# Antibody Fv variants against a bacterial endonuclease

The target was a bacterial endonuclease: MNWQVYIILCSDNSLYTGISTDPERRMAQHLAGTGAKYFRGRTPLRLVYLESGHDRGSAGRREAQIKRLPLTAKRQLIAAAKFPAPQF

The starting Fv, numbered sequentially along each chain: VH: QVQLVQSGAEVKKPGASVKVSCKGSGYTSTDVFIHWVRQAPGQRLEWIGEITPNPIYTRYNQKFKGRVTLTVDISASTAYMELSSLRSEDTAVYYCARQDALLGVEEIWGQGTLVTVSS VL: DVVMTQSPLSLPVTPGEPASISCRSSQSLLNEEGDTGLNWYLQKPGQSPQLLIYGVSDRASGVPDRFSGSGSGTDFTLKISRVEAEDVGVYYCMQRSHGPPTFGQGTKVEIK

Every structure and binding outcome here came from computation, and none was measured.

## Glutamine in place of VL Gly37

With glutamine in place of VL Gly37, in CDR-L1, predicted binding was about unchanged. The glycine had no stable contact, whereas the glutamine hydrogen-bonded to the backbone of target Asp12. Elsewhere, packing appeared at target Leu45 and Tyr38, and a backbone hydrogen bond to target Arg75 passed from VH Leu103 to VH Gly104. The starting design remained the reference, the best so far and the basis for the next swap.

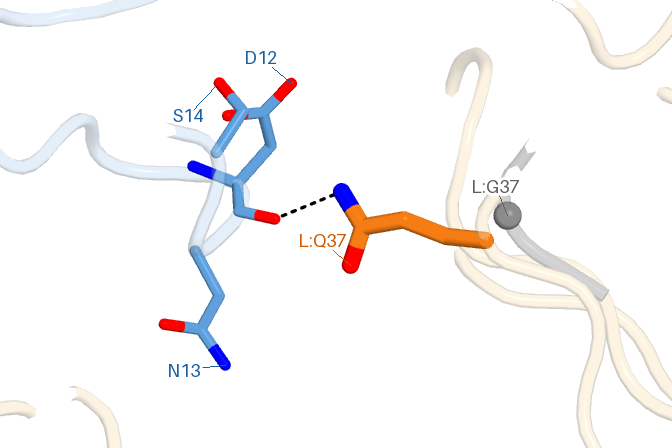
Glutamine (orange) in place of VL Gly37 (gray), with target Asp12, Asn13 and Ser14 in blue and the old binder overlaid on the new pose. Each close-up shows one of several predicted models, with close polar atoms joined by dashes; the text goes by what most predictions agree on, which may be fewer bonds.

## Isoleucine in place of VH Leu102

Isoleucine in place of VH Leu102, in CDR-H3, made a better predicted binder, which became the reference. The leucine had packed against target Val48 and Ile78. Isoleucine kept that packing and reached target Leu15, although backbone hydrogen bonds to target Arg75 were lost. CDR-H2 also gained contacts with target Leu45 and Arg46. Branching closer to the backbone may have suited this hydrophobic patch.

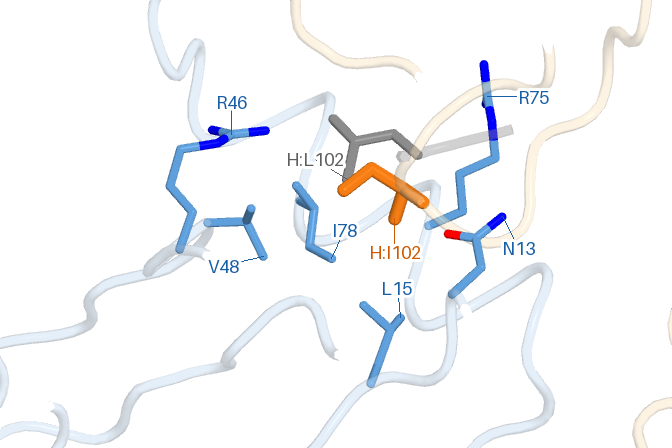
Isoleucine in place of VH Leu102, with target Leu15, Val48, Arg75 and Ile78.

## Tyrosine in place of VH Pro55

The design with tyrosine in place of VH Pro55, in CDR-H2, was a far poorer predicted binder. The proline had rested against target Leu45, but the variant could not be placed reliably on the target. A large aromatic ring may have crowded the site, or the loop may have needed proline's rigidity.

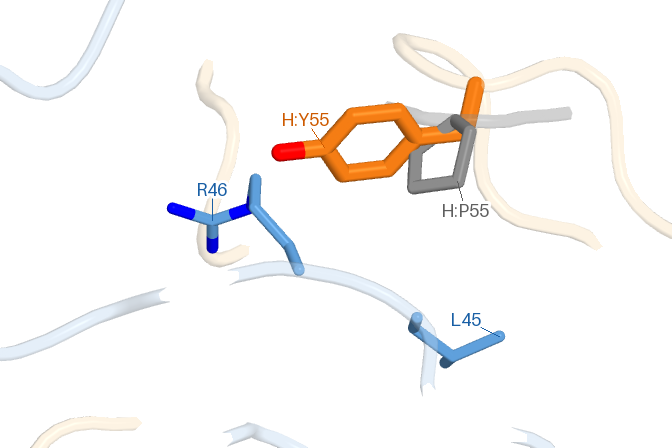
Tyrosine in place of VH Pro55, overlaid on the reference pose beside target Leu45 and Arg46.

## Asparagine in place of VH Phe33

Asparagine in place of VH Phe33, in CDR-H1, gave a much poorer predicted binder. The phenyl ring had lain against target Leu9, Ser11, Asn13 and Leu45, and no trustworthy complex emerged without it. A small polar amide was probably unable to cover the leucines as the ring had.

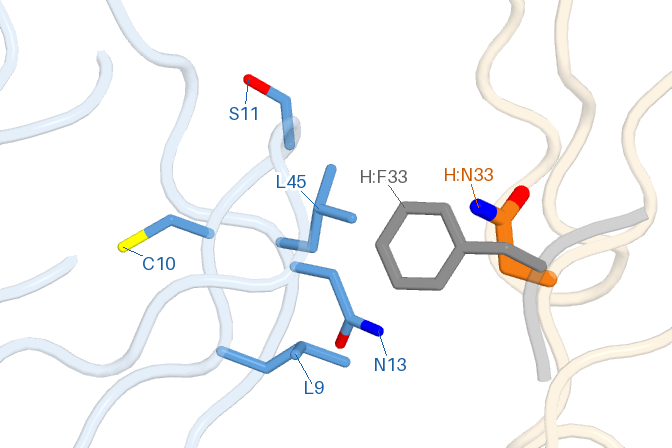
Asparagine in place of VH Phe33, overlaid on the reference pose with target Leu9, Ser11, Asn13 and Leu45.

## Aspartate in place of VL Asn31

Putting aspartate in place of VL Asn31, in CDR-L1, produced a poorer predicted binder. The asparagine had packed against target Tyr38 and hydrogen-bonded to it, while the variant's placement was uncertain. Aspartate has nearly the same shape, so the likely cause was the loss of the amide donor or the added charge in an already acidic loop.

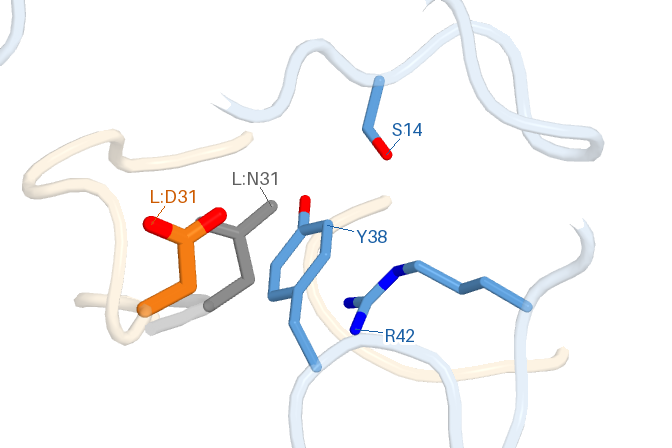
Aspartate in place of VL Asn31, with target Ser14, Tyr38 and Arg42.

## Threonine in place of VH Pro53

Threonine in place of VH Pro53, in CDR-H2, yielded a far better predicted binder and was carried forward. The proline had leaned on target Phe88, yet the threonine made no lasting contact.

Other residues adjusted. VH Asn54 gained packing against target Arg46, the VH Ala101 backbone bonded to target Arg75, and VH Ile102 exchanged target Val48 for Ala79. The VH Asp100 backbone lost its bond to target Asn13. Removing the proline may have let the loops settle more favorably, but the contacts did not clearly explain so large a gain.

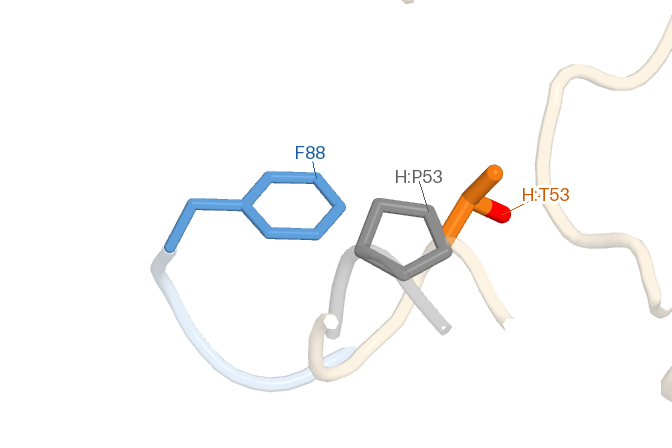
Threonine in place of VH Pro53, with target Phe88.

## Glutamine in place of VH Phe33

With glutamine in place of VH Phe33, the Fv was a far poorer predicted binder than the new reference. The ring had packed against target Leu9, Asn13 and Leu45, and the variant found no dependable binding position. Although longer than asparagine, glutamine apparently still could not replace a broad nonpolar face.

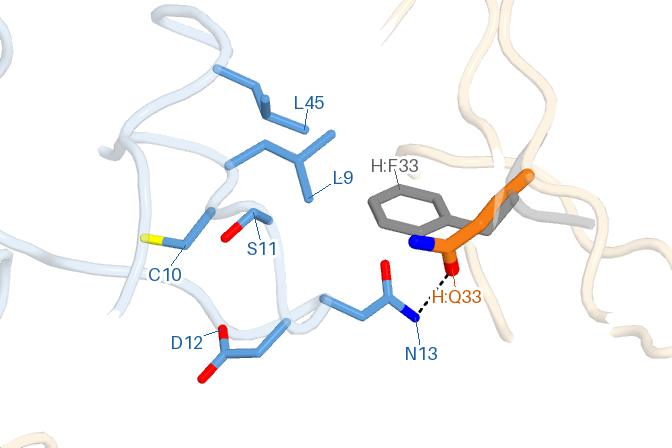
Glutamine in place of VH Phe33, with target Leu9, Ser11, Asn13 and Leu45.

## Phenylalanine in place of VL Glu33

Phenylalanine in place of VL Glu33, in CDR-L1, left a much poorer predicted binder. The glutamate had formed a salt bridge with target Lys67, hydrogen-bonded to the target Thr17 backbone and packed against target Tyr16 and Tyr38. The new complex was too uncertain to interpret. A phenyl ring can pack against tyrosines but cannot supply a carboxylate's polar interactions, which probably mattered here.

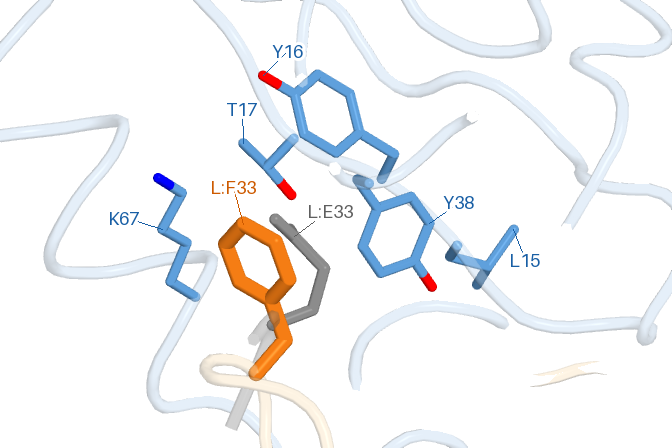
Phenylalanine in place of VL Glu33, with target Tyr16, Thr17, Tyr38 and Lys67.

## Valine in place of VH Leu103

The design carrying valine in place of VH Leu103, in CDR-H3, was a poorer predicted binder. Leucine had only grazed target Arg75 and Ala79, and valine grazed Arg75 alone. The VH Ala101 backbone lost its bond to that arginine, while VH Ile102 traded target Ala79 for Leu9 and Val48. The swap may therefore have acted through the shape of the loop.

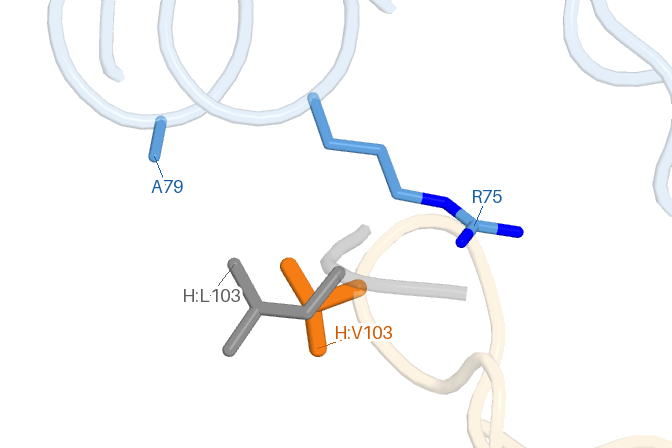
Valine in place of VH Leu103, with target Arg75 and Ala79.

## Serine in place of VL Asp35

Serine in place of VL Asp35, in CDR-L1, resulted in a far poorer predicted binder. The aspartate had formed a salt bridge with target Lys74, which neutral serine cannot do, and the variant had no convincing fit to the target. That charge pair plausibly helped anchor the loop.

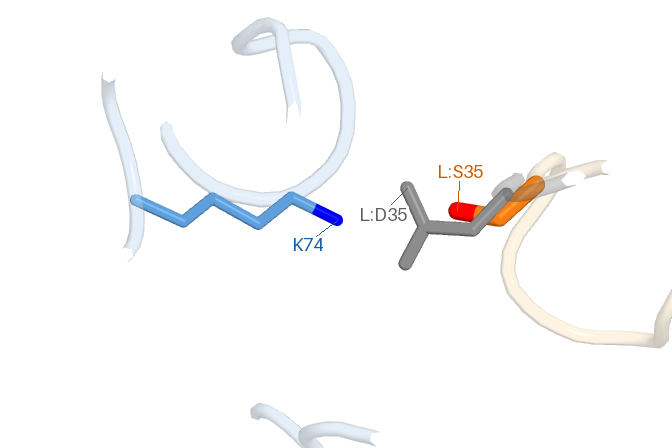
Serine in place of VL Asp35, overlaid on the reference pose beside target Lys74.

## Serine in place of VH Asp100

In CDR-H3, serine in place of VH Asp100 made a much poorer predicted binder. The aspartate had merely brushed target Asn13, yet the variant could not be positioned with confidence. Direct contacts did not explain this. The side chain may have supported the loop's conformation from within the antibody.

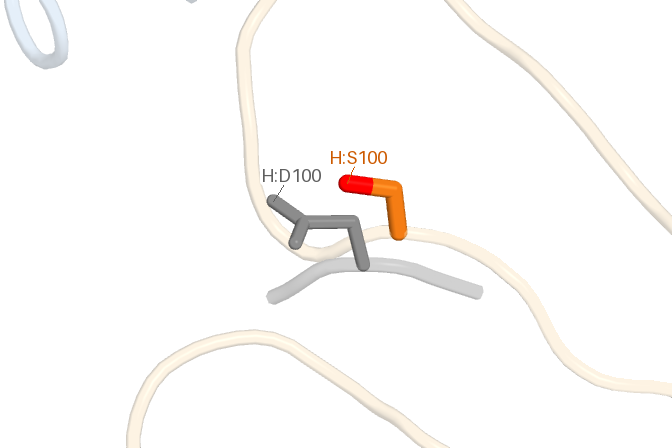
Serine in place of VH Asp100, overlaid on the reference pose, with no target residue near enough to draw.

## Aspartate in place of VL Glu32

Aspartate in place of VL Glu32, in CDR-L1, gave a comparable predicted binder, and the reference was kept. The glutamate had made glancing contact with target Tyr38, and the aspartate touched target Lys37 and Tyr38 just as lightly. With the charge preserved, side-chain length seemed to matter little at this peripheral position.

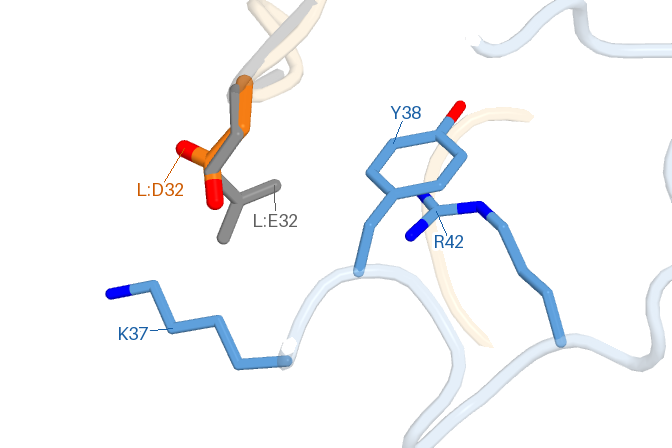
Aspartate in place of VL Glu32, with target Lys37, Tyr38 and Arg42.

## Glutamine in place of VL Gly37, alongside VH Thr53 and Ile102

Glutamine in place of VL Gly37, now combined with VH Thr53 and Ile102, produced a better predicted binder that became the reference. As before, it reached the target Asp12 backbone, where glycine had no stable contact. This time the VH Ala101 backbone switched from target Arg75 to Asn13, the VH Leu103 backbone took up the arginine, and VH Ile102 regained target Val48. The same swap had been neutral in the starting design, so its value appeared to depend on how the VH loops sat.

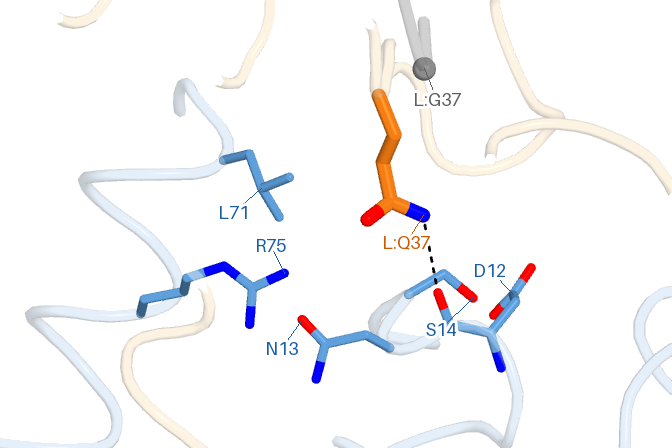
Glutamine in place of VL Gly37, with target Asp12, Asn13, Ser14, Leu71 and Arg75.

## Glutamine in place of VH Phe33, alongside VL Gln37

On this reference, glutamine in place of VH Phe33 again gave a far poorer predicted binder. The glutamine hydrogen-bonded to target Asn13, but the ring's packing against target Leu9, Asn13 and Leu45 was gone. VH Gln99 and Ala101 lost their own bonds to that asparagine, as did VL Asn31 to target Tyr38. Neither the new polar contact nor added VL packing at target Thr72 and Asn13 seemed able to replace the hydrophobic cover.

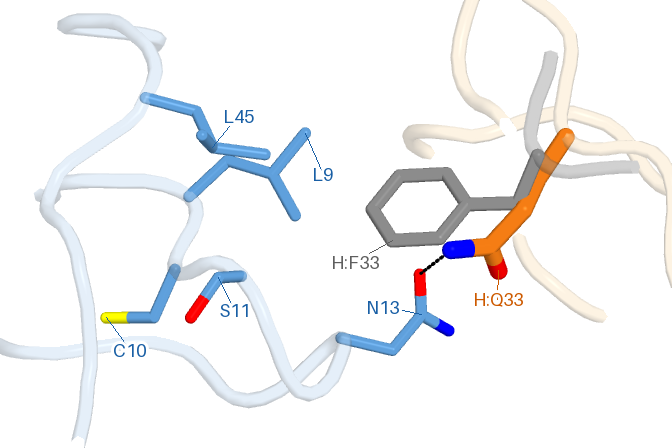
Glutamine in place of VH Phe33, with target Leu9, Cys10, Asn13 and Leu45.

## Aspartate in place of VL Glu33

With aspartate in place of VL Glu33, the design was a poorer predicted binder. The shorter acid kept the bond to the target Thr17 backbone and the packing against target Tyr38, but lost target Tyr16. Its salt bridge moved from target Lys67 to Lys74, which the glutamate had engaged through its backbone. VH Arg59 also lost contact with target Asp12. Glutamate's reach therefore seemed to matter along with its charge.

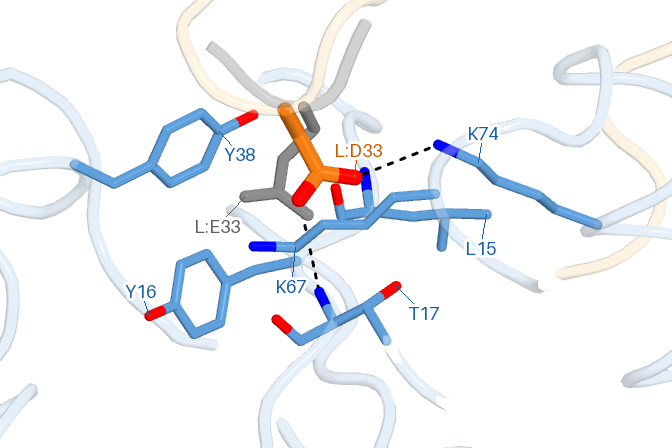
Aspartate in place of VL Glu33, with target Tyr16, Thr17, Tyr38, Lys67 and Lys74.

## Tryptophan in place of VH Asp31

Tryptophan in place of VH Asp31, in CDR-H1, made the Fv a much poorer predicted binder. The aspartate had formed salt bridges with target Arg46 and Lys82, whereas the indole only lay against Arg46. VH Asn54 lost its packing on that arginine, and the VH Ala101 backbone lost its bond to target Asn13. This basic patch apparently favored a complementary charge over added bulk.

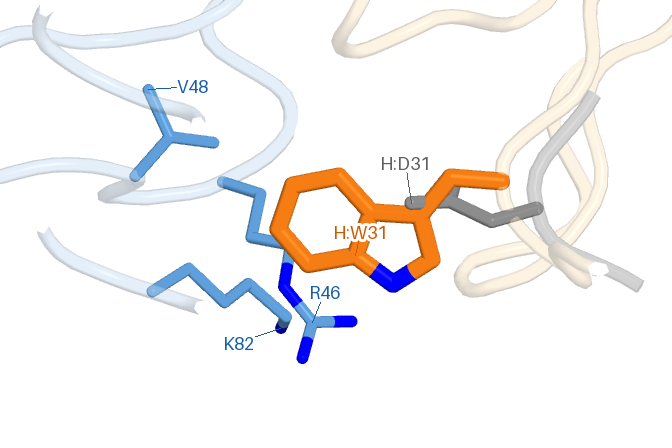
Tryptophan in place of VH Asp31, with target Arg46, Val48 and Lys82.

## Proline in place of VH Ala101

Proline in place of VH Ala101, in CDR-H3, led to a far poorer predicted binder. The alanine backbone had hydrogen-bonded to target Asn13. Proline instead packed against target Leu9 and bonded through its backbone to target Arg75, while VH Leu103 lost its bond to that arginine and VL Asn31 its bond to target Tyr38. Proline lacks an amide hydrogen and restricts the backbone, either of which could have disturbed this network.

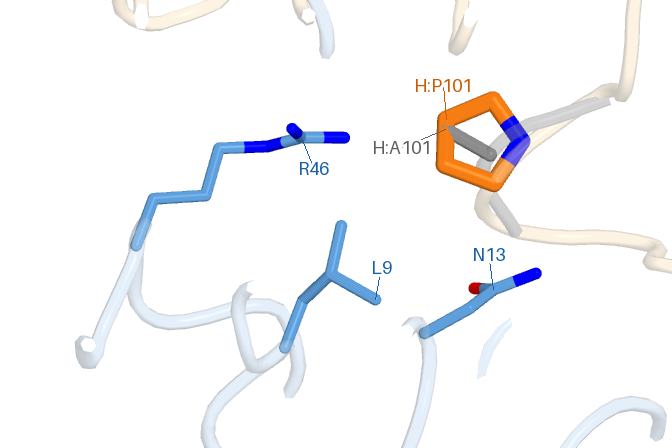
Proline in place of VH Ala101, with target Leu9, Asn13 and Arg46.

## Alanine in place of VH Ile102

The design with alanine in place of VH Ile102 was a much poorer predicted binder. Its backbone still bonded to target Arg75 and now reached target Asn13, but the packing against target Val48 and Ile78 disappeared. The Fv shifted on the target, breaking contacts of VH Arg59, VH Ala101 and VL Glu33. A methyl group was probably too small to seat the loop on the hydrophobic patch.

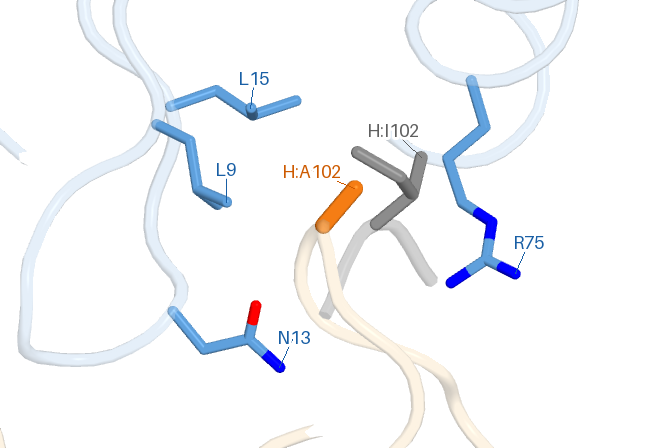
Alanine in place of VH Ile102, with target Leu9, Asn13, Leu15 and Arg75 and the old binder overlaid on the new pose.

## VH Thr53, VH Ile102 and VL Gln37 together

The best design overall carried threonine in place of VH Pro53, isoleucine in place of VH Leu102 and glutamine in place of VL Gly37. It was a far better predicted binder than the start, with a confidently modelled interface.

Its sequence was: VH: QVQLVQSGAEVKKPGASVKVSCKGSGYTSTDVFIHWVRQAPGQRLEWIGEITTNPIYTRYNQKFKGRVTLTVDISASTAYMELSSLRSEDTAVYYCARQDAILGVEEIWGQGTLVTVSS VL: DVVMTQSPLSLPVTPGEPASISCRSSQSLLNEEGDTQLNWYLQKPGQSPQLLIYGVSDRASGVPDRFSGSGSGTDFTLKISRVEAEDVGVYYCMQRSHGPPTFGQGTKVEIK

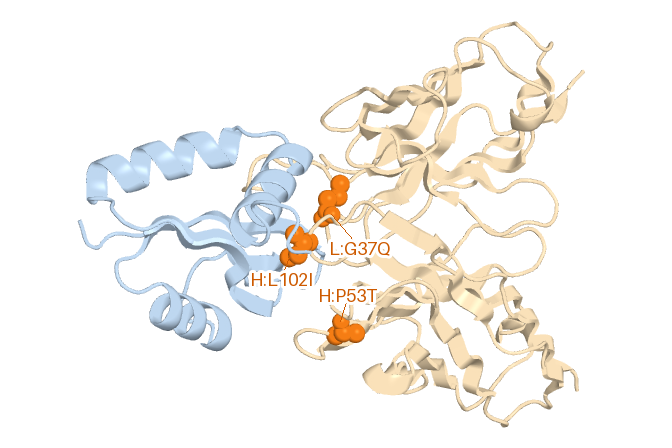
The whole final complex, with the target pale blue, the binder pale orange and the side chains that differ from the start as orange spheres.

## What the predictions favored

The predictions favored hydrophobic anchors in VH: phenylalanine at position 33 against target Leu9 and Leu45, and a branched aliphatic residue at 102, preferably isoleucine, against target Val48 and Ile78. They also favored acids opposite the target's basic residues, pairing VH Asp31 with Arg46 and Lys82, VL Glu33 with Lys67, and VL Asp35 with Lys74. Neutral amides suited VL 31, beside target Tyr38, and VL 37, beside the target Asp12 backbone, although the latter helped only once the VH swaps were present.

Positions with little direct contact mattered too, possibly through loop shape. In VH, threonine was preferred to proline at 53, aspartate to serine at 100 and leucine to valine at 103, whereas VL 32 accepted either acid.

The predictions argued against amides at VH 33, tyrosine at VH 55, proline at VH 101, a small side chain at VH 102, aspartate at VL 31 or 33, and removing any of the salt-bridging acids.